# A minibinder against the sheet and helices of a UPF0250 protein

An arginine projects from a strand of UPF0250 protein D6694_13415, from Gammaproteobacteria, offering a binder both a charged tip and a long nonpolar stem. Beside it lie a hydrophobic patch and a polar loop.

Target sequence: MTSEELLQFPCDFPLRIMGVACPELLDDVMSTIQKHAPGDYQPQVHASAKGNYHAIRVTIRATSREQLDALYHELVSLKHVKVVL

Starting minibinder, 86 residues: SDDEEDLLELFEETLIELIEEPAQLQQEIDLEPVRERISRASSNGKLKEIIERALRVFAKEDGSTNPTVEEVADLMQDVIKEFRSQ

Folding the sequences together gives this model.
């Protein structure tokens, strides 16, 4: 019960998504985010040291535990996504 | 494989960034918000094991002492280095 009390909805929830460095990664991630949390976003993209991976930073408005869980599930299922943090 | 180390370094940098945001190296910092984020983290493939190991590190049984940001970062680097040596 205490861990559930740490997330008080609605809240601003910073996401970090890591995946293969390719043109589709950002588009796929942002399309999925728009499905679950429609809005205007300015995601930041950072490249890995060798350039094979990108980390995407974006903050969403999370409205429920169920929304956030569904978003995580779909993000991690994307072809180019490796980690959702 | 050959580029797995690149991904693991990006993951480490990202996790350390989350740990260091509230960093005060002269004080113990409550890392419960970071622990909550790690507990929710999801991954495909090999990084899932690293995340699960990190959760076990953060889930102290006695709950009486929060590690410092530097101690957590060192531990995560050790976990990642051990994974790389496999």
């Amino acid at each position: 019960m205490t861990s559930e009390e740490l997330l008080q909805f609605p809240c601003d929830f910073p996401l970090r998504i890591m995946g293969v460095a390719c043109p589709e990664l950002l588009d796929d991630v942002m399309s999925t985010i728009q499905k679950h949390a429609p809005g205007d976003y300015q995601p930041q993209v950072h490249a890995s040291a060798k350039g094979n991976y990108h980390a995407i930073r974006v903050t969403i408005r999370a409205t429920s535990r169920e929304q956030l869980d569904a978003l995580y599930h779909e993000l991690v299922s994307l072809k180019h996504v490796k980690v959702v943090l | 494989s050959d580029d797995e180390e690149d991904l693991l370094e990006l993951f480490e940098e990202t996790l350390i960034e989350l740990i260091e945001e509230p960093a005060q190296l002269q004080q113990e910092i409550d890392l419960e918000p970071v622990r909550e984020r790690i507990s929710r983290a999801s991954s495909n493939g090999k990084l899932k094991e690293i995340i699960e190991r990190a959760l076990r590190v953060f889930a102290k049984e006695d709950g009486s002492t929060n590690p410092t940001v530097e101690e957590v970062a060192d531990l995560m680097q050790d976990v990642i280095k051990e994974f790389r040596s496999q």

All structures and binding effects here are estimated by computer, not measured.

The binder's first helix runs from the target's Ser48–Asn52 loop across the sheet to that arginine, Arg16. Its second helix and the following loop meet the target's last strand and the helix bearing Tyr72. Each mutant is made from the running best and compared with it, and its swaps are kept only if it ranks higher.

## The sheet and its flanks

Glu5→Tyr + Glu36→Asn scores level with the starting design. Binder position 5 gives up a faint contact with target Lys50, and position 36 grazes target Ser3 instead of target Leu7, so little changes at the interface.

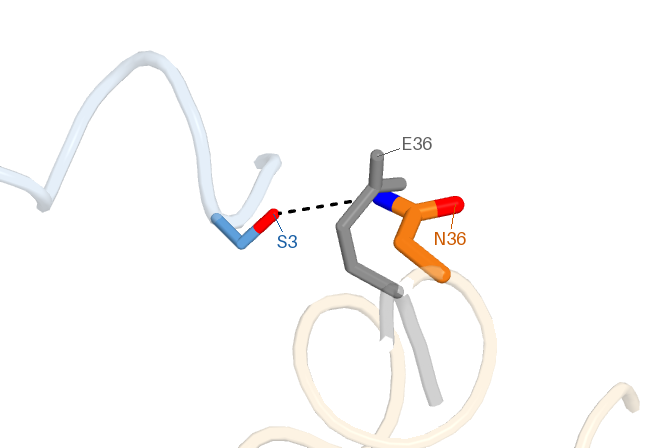
Glu36→Asn near target Ser3, with the old side chain gray, the new one orange and the target blue. In every panel, a dashed line is a polar contact in that particular model; the text follows the consensus of the predictions, so the two can differ.

Thr14→Met + Glu17→Asp + Glu36→Tyr is predicted to bind better and becomes the running best. The longer Met14 keeps target Arg16 and Met18 and trades Leu85 for His46 and Ala55. Asp17 preserves the salt bridges to target Arg16 and Arg57. Tyr36 lies against target Leu7, Phe13, Arg65 and Leu68 and hydrogen-bonds to Asp69. Added packing plausibly helps, though no swap is isolated.

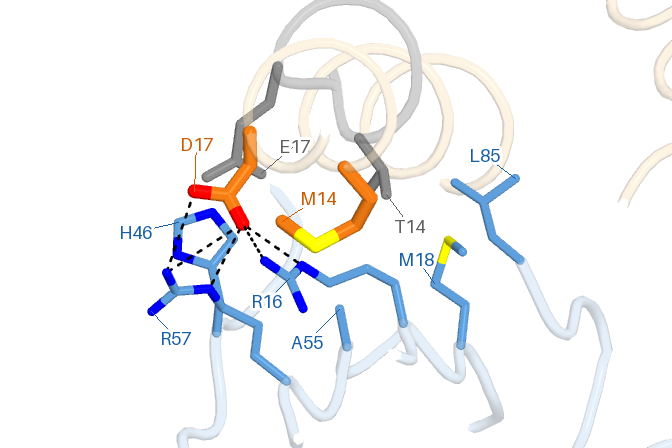
Thr14→Met + Glu17→Asp among target Arg16, Met18, His46, Ala55, Arg57 and Leu85.

Leu7→His + Tyr36→Gln + Ser42→Asp ranks far lower. The mutant cannot be placed reliably, so its contacts are unknown. Its polar side chains may undo the packing of binder Leu7 against target Tyr53 and Lys82, of the Tyr36 ring, or of Ser42 against target Val76.

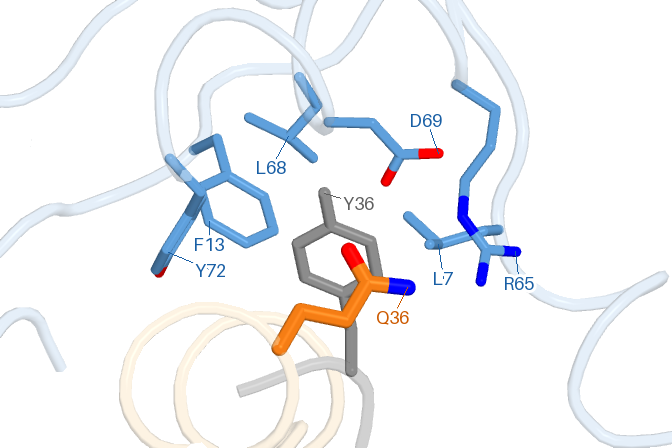
Tyr36→Gln, laid onto the earlier pose, near target Leu7, Phe13, Arg65, Leu68 and Asp69.

## Around the polar loop

Asp3→Tyr + Leu7→Phe is predicted to bind worse. Tyr3 replaces a hydrogen bond to target Asn52 with simple packing, while Phe7 keeps target Tyr53 and exchanges Lys82 for Met18 and Val83. Either the lost bond or the bulkier ring could be responsible.

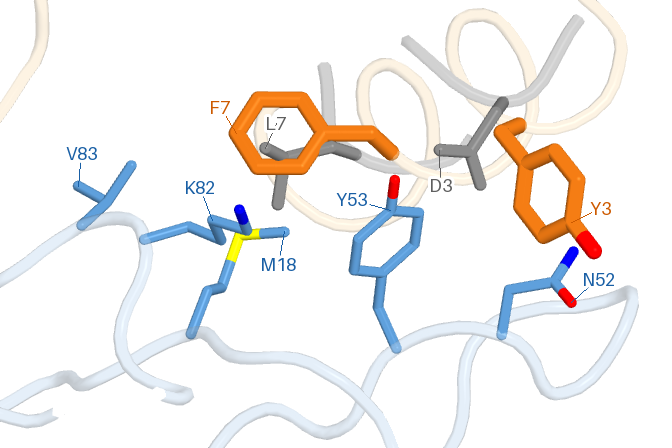
Asp3→Tyr + Leu7→Phe beside target Met18, Asn52, Tyr53, Lys82 and Val83.

Asp6→Glu + Arg37→Lys is predicted to be tolerated, without gain. Both swaps conserve charge. Like Asp6, Glu6 hydrogen-bonds to target Ser48, Asn52 and the loop backbone. Lys37 retains the arginine's contacts with target Phe13, Pro14 and Leu85, and its added hydrogen bonds bring no evident benefit.

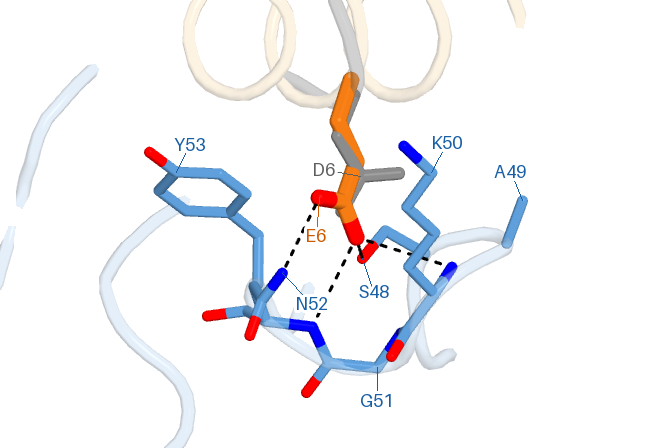
Asp6→Glu against target residues Ser48 to Tyr53.

Asp17→Glu + Ala41→Leu leaves the ranking about the same. Either acid bridges target Arg16 and Arg57, and Leu41, despite its size, only skims the target's last strand.

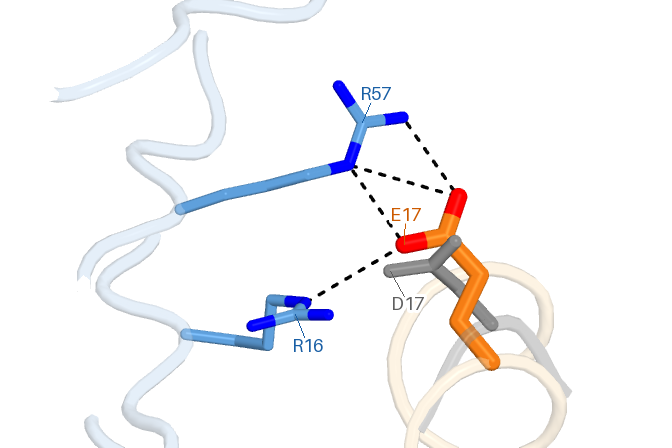
Asp17→Glu facing target Arg16 and Arg57.

Asp6→Leu + Leu10→Tyr + Asp17→Leu is predicted to be severely damaging, and no dependable complex emerges. Leucine can reproduce neither the loop hydrogen bonds of Asp6 nor the salt bridges of Asp17. Tyrosine may also crowd the seat of Leu10 among target Met18, Tyr53 and Ala55.

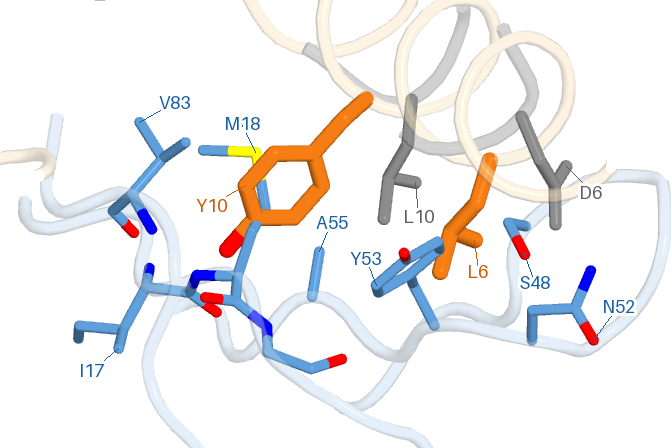
Asp6→Leu + Leu10→Tyr, laid onto the earlier pose, near target Met18, Ser48, Asn52, Tyr53 and Ala55.

Asp3→Tyr + Pro33→Val ranks alongside the running best. Tyr3 again forfeits the hydrogen bond to target Asn52, and position 33 stays clear of the target. This suggests that Phe7 accounts for the earlier decline involving Tyr3.

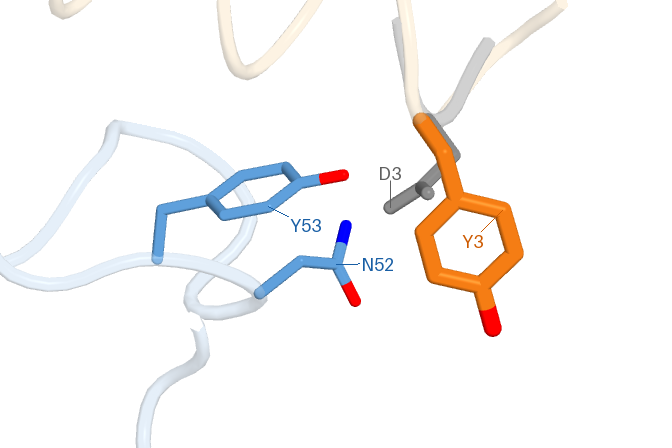
Asp3→Tyr next to target Asn52 and Tyr53.

## From the last strand across the sheet

Leu18→Met + Ser42→Thr scores above the running best and replaces it. The binder's new Met18 keeps target Arg16 and Leu85 but releases Pro14. Thr42 still meets target Val76 and adds packing and a backbone hydrogen bond with Val84. A closer fit to this strand may explain the gain, although the swaps are not separated.

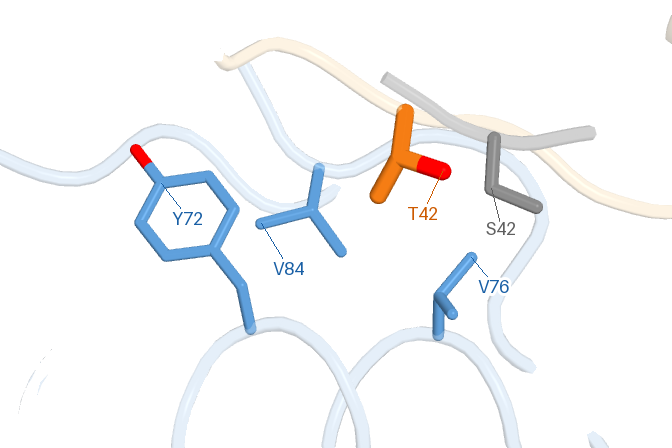
Ser42→Thr with target Tyr72, Val76 and Val84.

With Asp17→Ser + Met18→Tyr + Tyr36→Ser, the design is predicted to bind far worse. Ser17 offers a hydrogen bond to target Arg16 where aspartate bridged both arginines, and Tyr18 loses target Leu85. Tyr36 has no lasting contact in the current running best, nor does its replacement, so the other swaps are likelier causes.

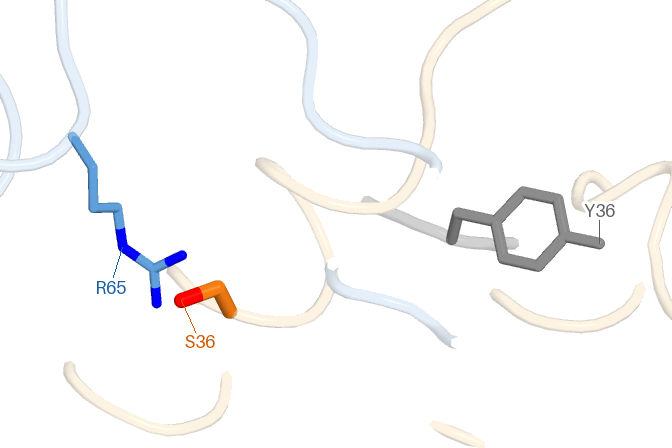
Tyr36→Ser near target Arg65, with the old binder laid onto the new pose.

Ala41→Tyr + Thr42→Asn scores far below the running best. Ala41 nestles against target Leu85, whereas tyrosine only brushes the strand. Asn42 loses target Val76 and Val84, backbone hydrogen bond included. This corner seems to depend on a close approach that the pair disrupts.

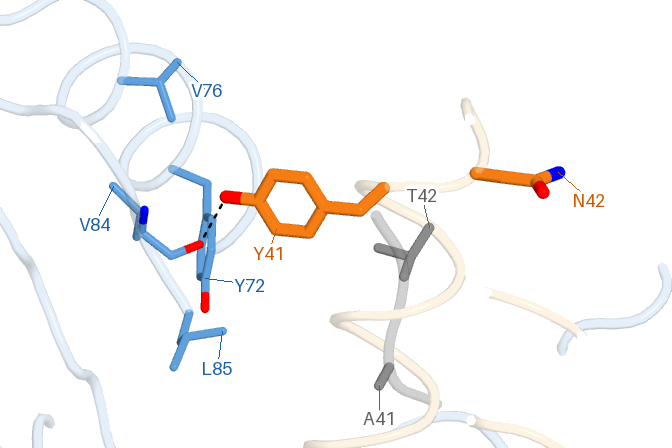
Ala41→Tyr + Thr42→Asn, superimposed beside target Tyr72, Val76, Val84 and Leu85.

Asp6→Ala + Leu7→Ile ranks much lower, with no trustworthy placement on the target. Alanine lacks the carboxylate that engages the polar loop, a likely cause, but β-branched isoleucine may also fit poorly against target Tyr53 and Lys82.

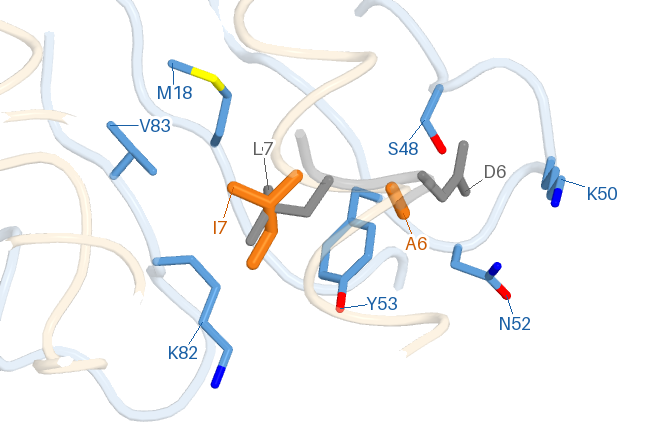
Asp6→Ala + Leu7→Ile, laid onto the earlier pose, near target Ser48, Lys50, Asn52, Tyr53 and Lys82.

Leu15→Ala + Glu28→Gln is predicted to be highly damaging. Alanine hardly reaches target Leu85, which Leu15 covers, and binder Met18 loses that contact too. Position 28 has no stable partner in either form, which points toward the missing leucine bulk.

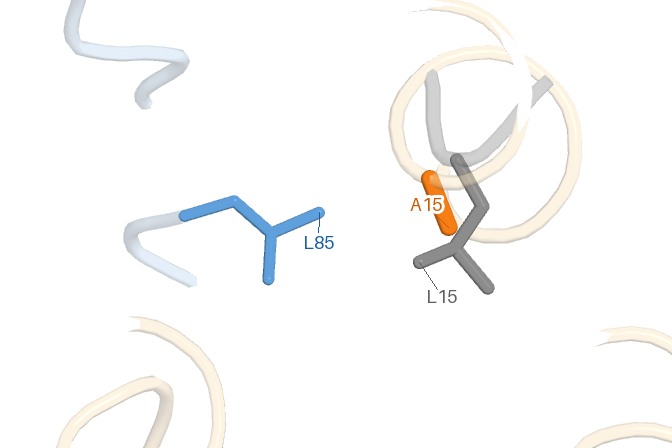
Leu15→Ala opposite target Leu85.

## The helical flank and the central patch

Glu21→Gln + Arg40→Glu ranks lower. Gln21 touches target Arg16 but no longer forms a salt bridge. Glu40 loses the arginine's bridge to target Asp69 and its packing against Phe13, Leu68 and Tyr72, and the binder shifts. Both lost charge pairs may contribute.

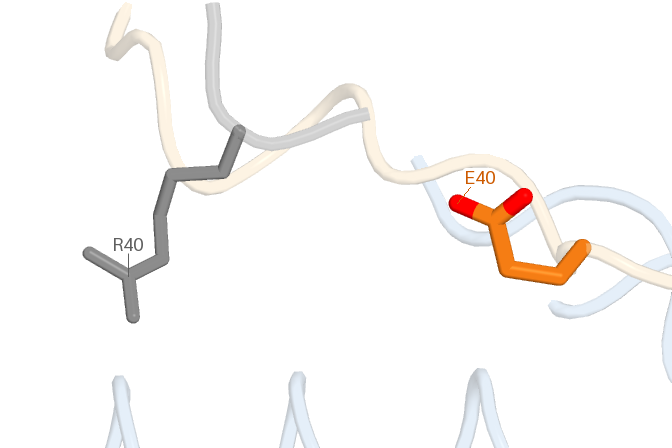
Arg40→Glu, with the old binder laid onto the new pose.

Pro33→Glu + Ile38→Ala is predicted to be advantageous and is carried forward. Glu33 forms a salt bridge with target Arg65 where proline had no steady partner, while position 38 remains off the interface. The binder also moves, and its Arg40 loses the bridge to target Asp69, so the new charge pair is only one possible explanation.

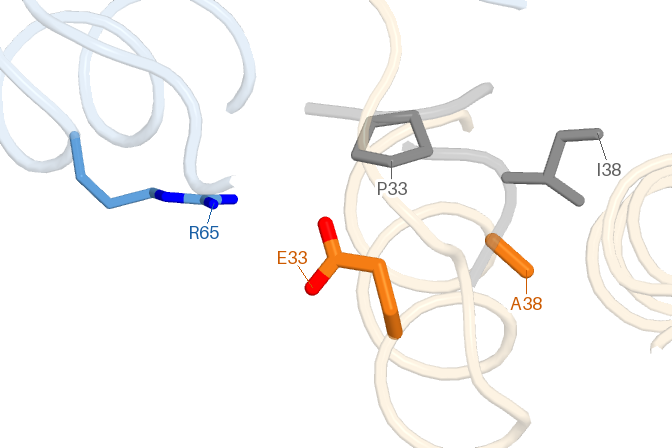
Pro33→Glu + Ile38→Ala, superimposed near target Arg65.

Leu10→Phe + Glu21→Arg is predicted to bind much worse. Arg21 puts a positive charge near target Arg16 and Arg57 in place of a salt bridge. Phe10 keeps the leucine's neighbours and adds target Ala47, but binder Asp6 and Met14 each lose contacts. Repulsion and crowding are both plausible.

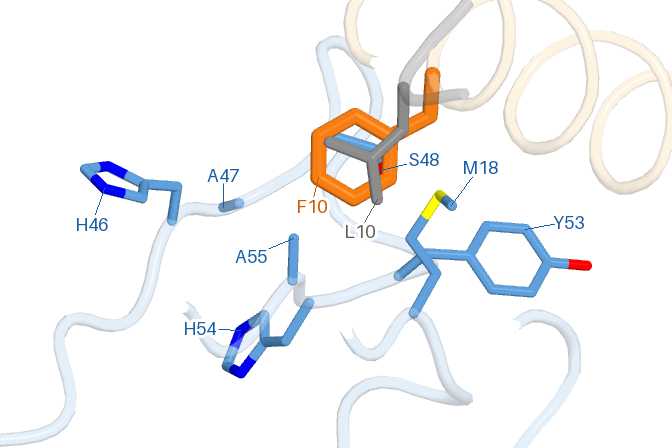
Leu10→Phe among target Met18, Ala47, Ser48, Tyr53, His54 and Ala55.

Phe11→Gln + Leu47→Ile scores far below the running best. Gln11 stays against target Met18 and Val83 but loses Leu85, which the previously marginal binder position 47 now meets. The pose shifts, and Glu33 parts from target Arg65. A polar amide probably suits this hydrophobic patch less well than a ring.

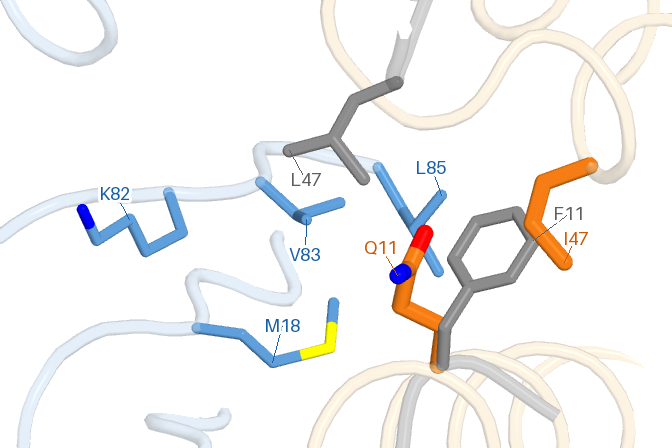
Phe11→Gln + Leu47→Ile beside target Met18, Lys82, Val83 and Leu85.

## The rim of the interface

Glu9→Phe + Glu32→Lys ranks higher and becomes the running best. Neither new side chain holds a target contact, and Glu9 had only grazed target Ala49. Elsewhere, binder Leu25 and Gln27 gain target Asp12 and Phe13 respectively, while Glu33 loses its salt bridge. The contacts do not clearly explain the gain.

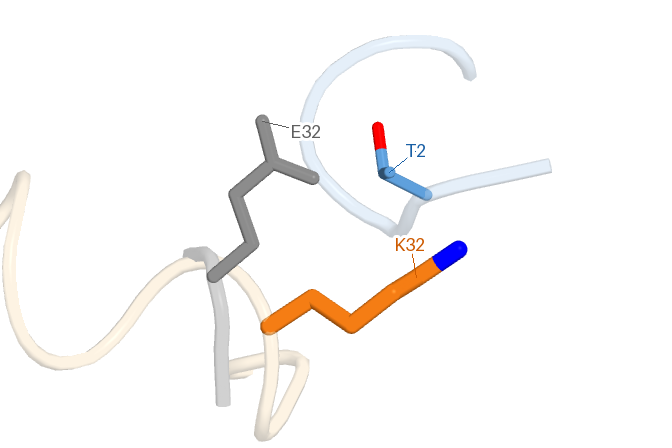
Glu32→Lys near target Thr2.

Leu25→Arg + Ala59→Val is predicted to bind worse. Leu25 rests on target Asp12 and Pro14, but arginine finds no lasting partner, and binder Gln27, Glu28 and Glu33 lose contacts as the pose shifts. Position 59 stays off the target, making the loss of Leu25 the likelier cause.

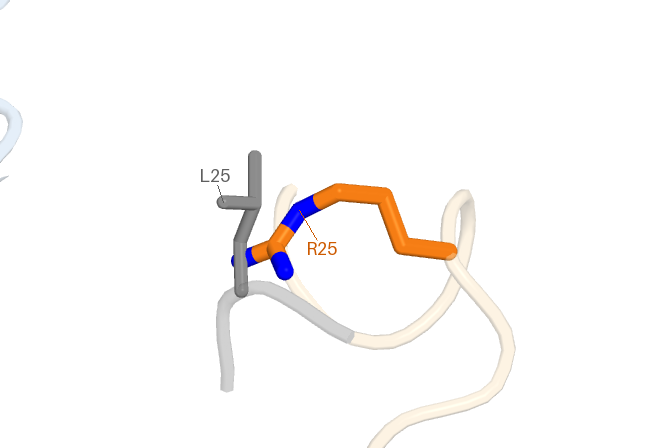
Leu25→Arg, with the old binder laid onto the new pose.

## What the target asks of a binder

The overall best design carries Glu9→Phe + Thr14→Met + Glu17→Asp + Leu18→Met + Glu32→Lys + Pro33→Glu + Glu36→Tyr + Ile38→Ala + Ser42→Thr. It is predicted to bind far better than the start, with a confidently modelled interface.

Final sequence: SDDEEDLLFLFEEMLIDMIEEPAQLQQEIDLKEVRYRASRATSNGKLKEIIERALRVFAKEDGSTNPTVEEVADLMQDVIKEFRSQ

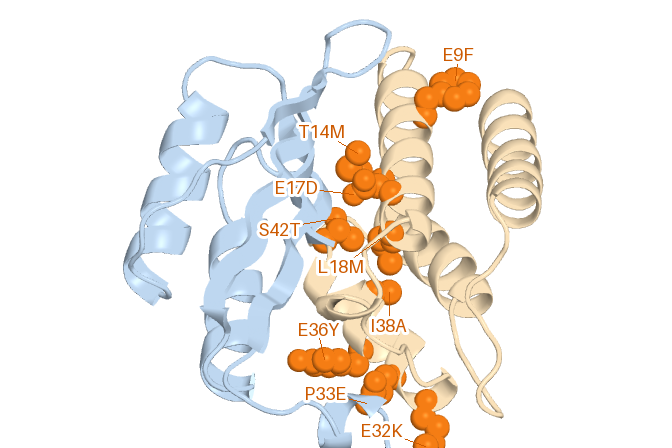
The final complex, with the target pale blue, the binder pale orange and the side chains that differ from the start as orange spheres.

The predictions favor a first helix with a hydrophobic middle and acids at both ends, although the combined swaps make each assignment an inference. Aspartate or glutamate suits binder position 6, against the polar loop, and position 17, against target Arg16 and Arg57, with Glu21 in support. Between them, binder Leu7, Leu10, Phe11, Met14 and Leu15 suit the patch around target Met18, Tyr53 and Leu85, while binder Met18 lies along target Arg16.

Beyond that helix, the favored binder has leucine at 25, alanine or leucine at 41 and threonine at 42, close to the target's last strand. Glu33, Tyr36 and Arg40 face the target's helices, though their partners vary between models, and positions 3 and 5 appear permissive. The predictions argue against removing the acids at 6 and 17, reversing the charge at 21 or 40, placing aromatic rings at 7, 10 or 41, and making the central hydrophobic residues small or polar.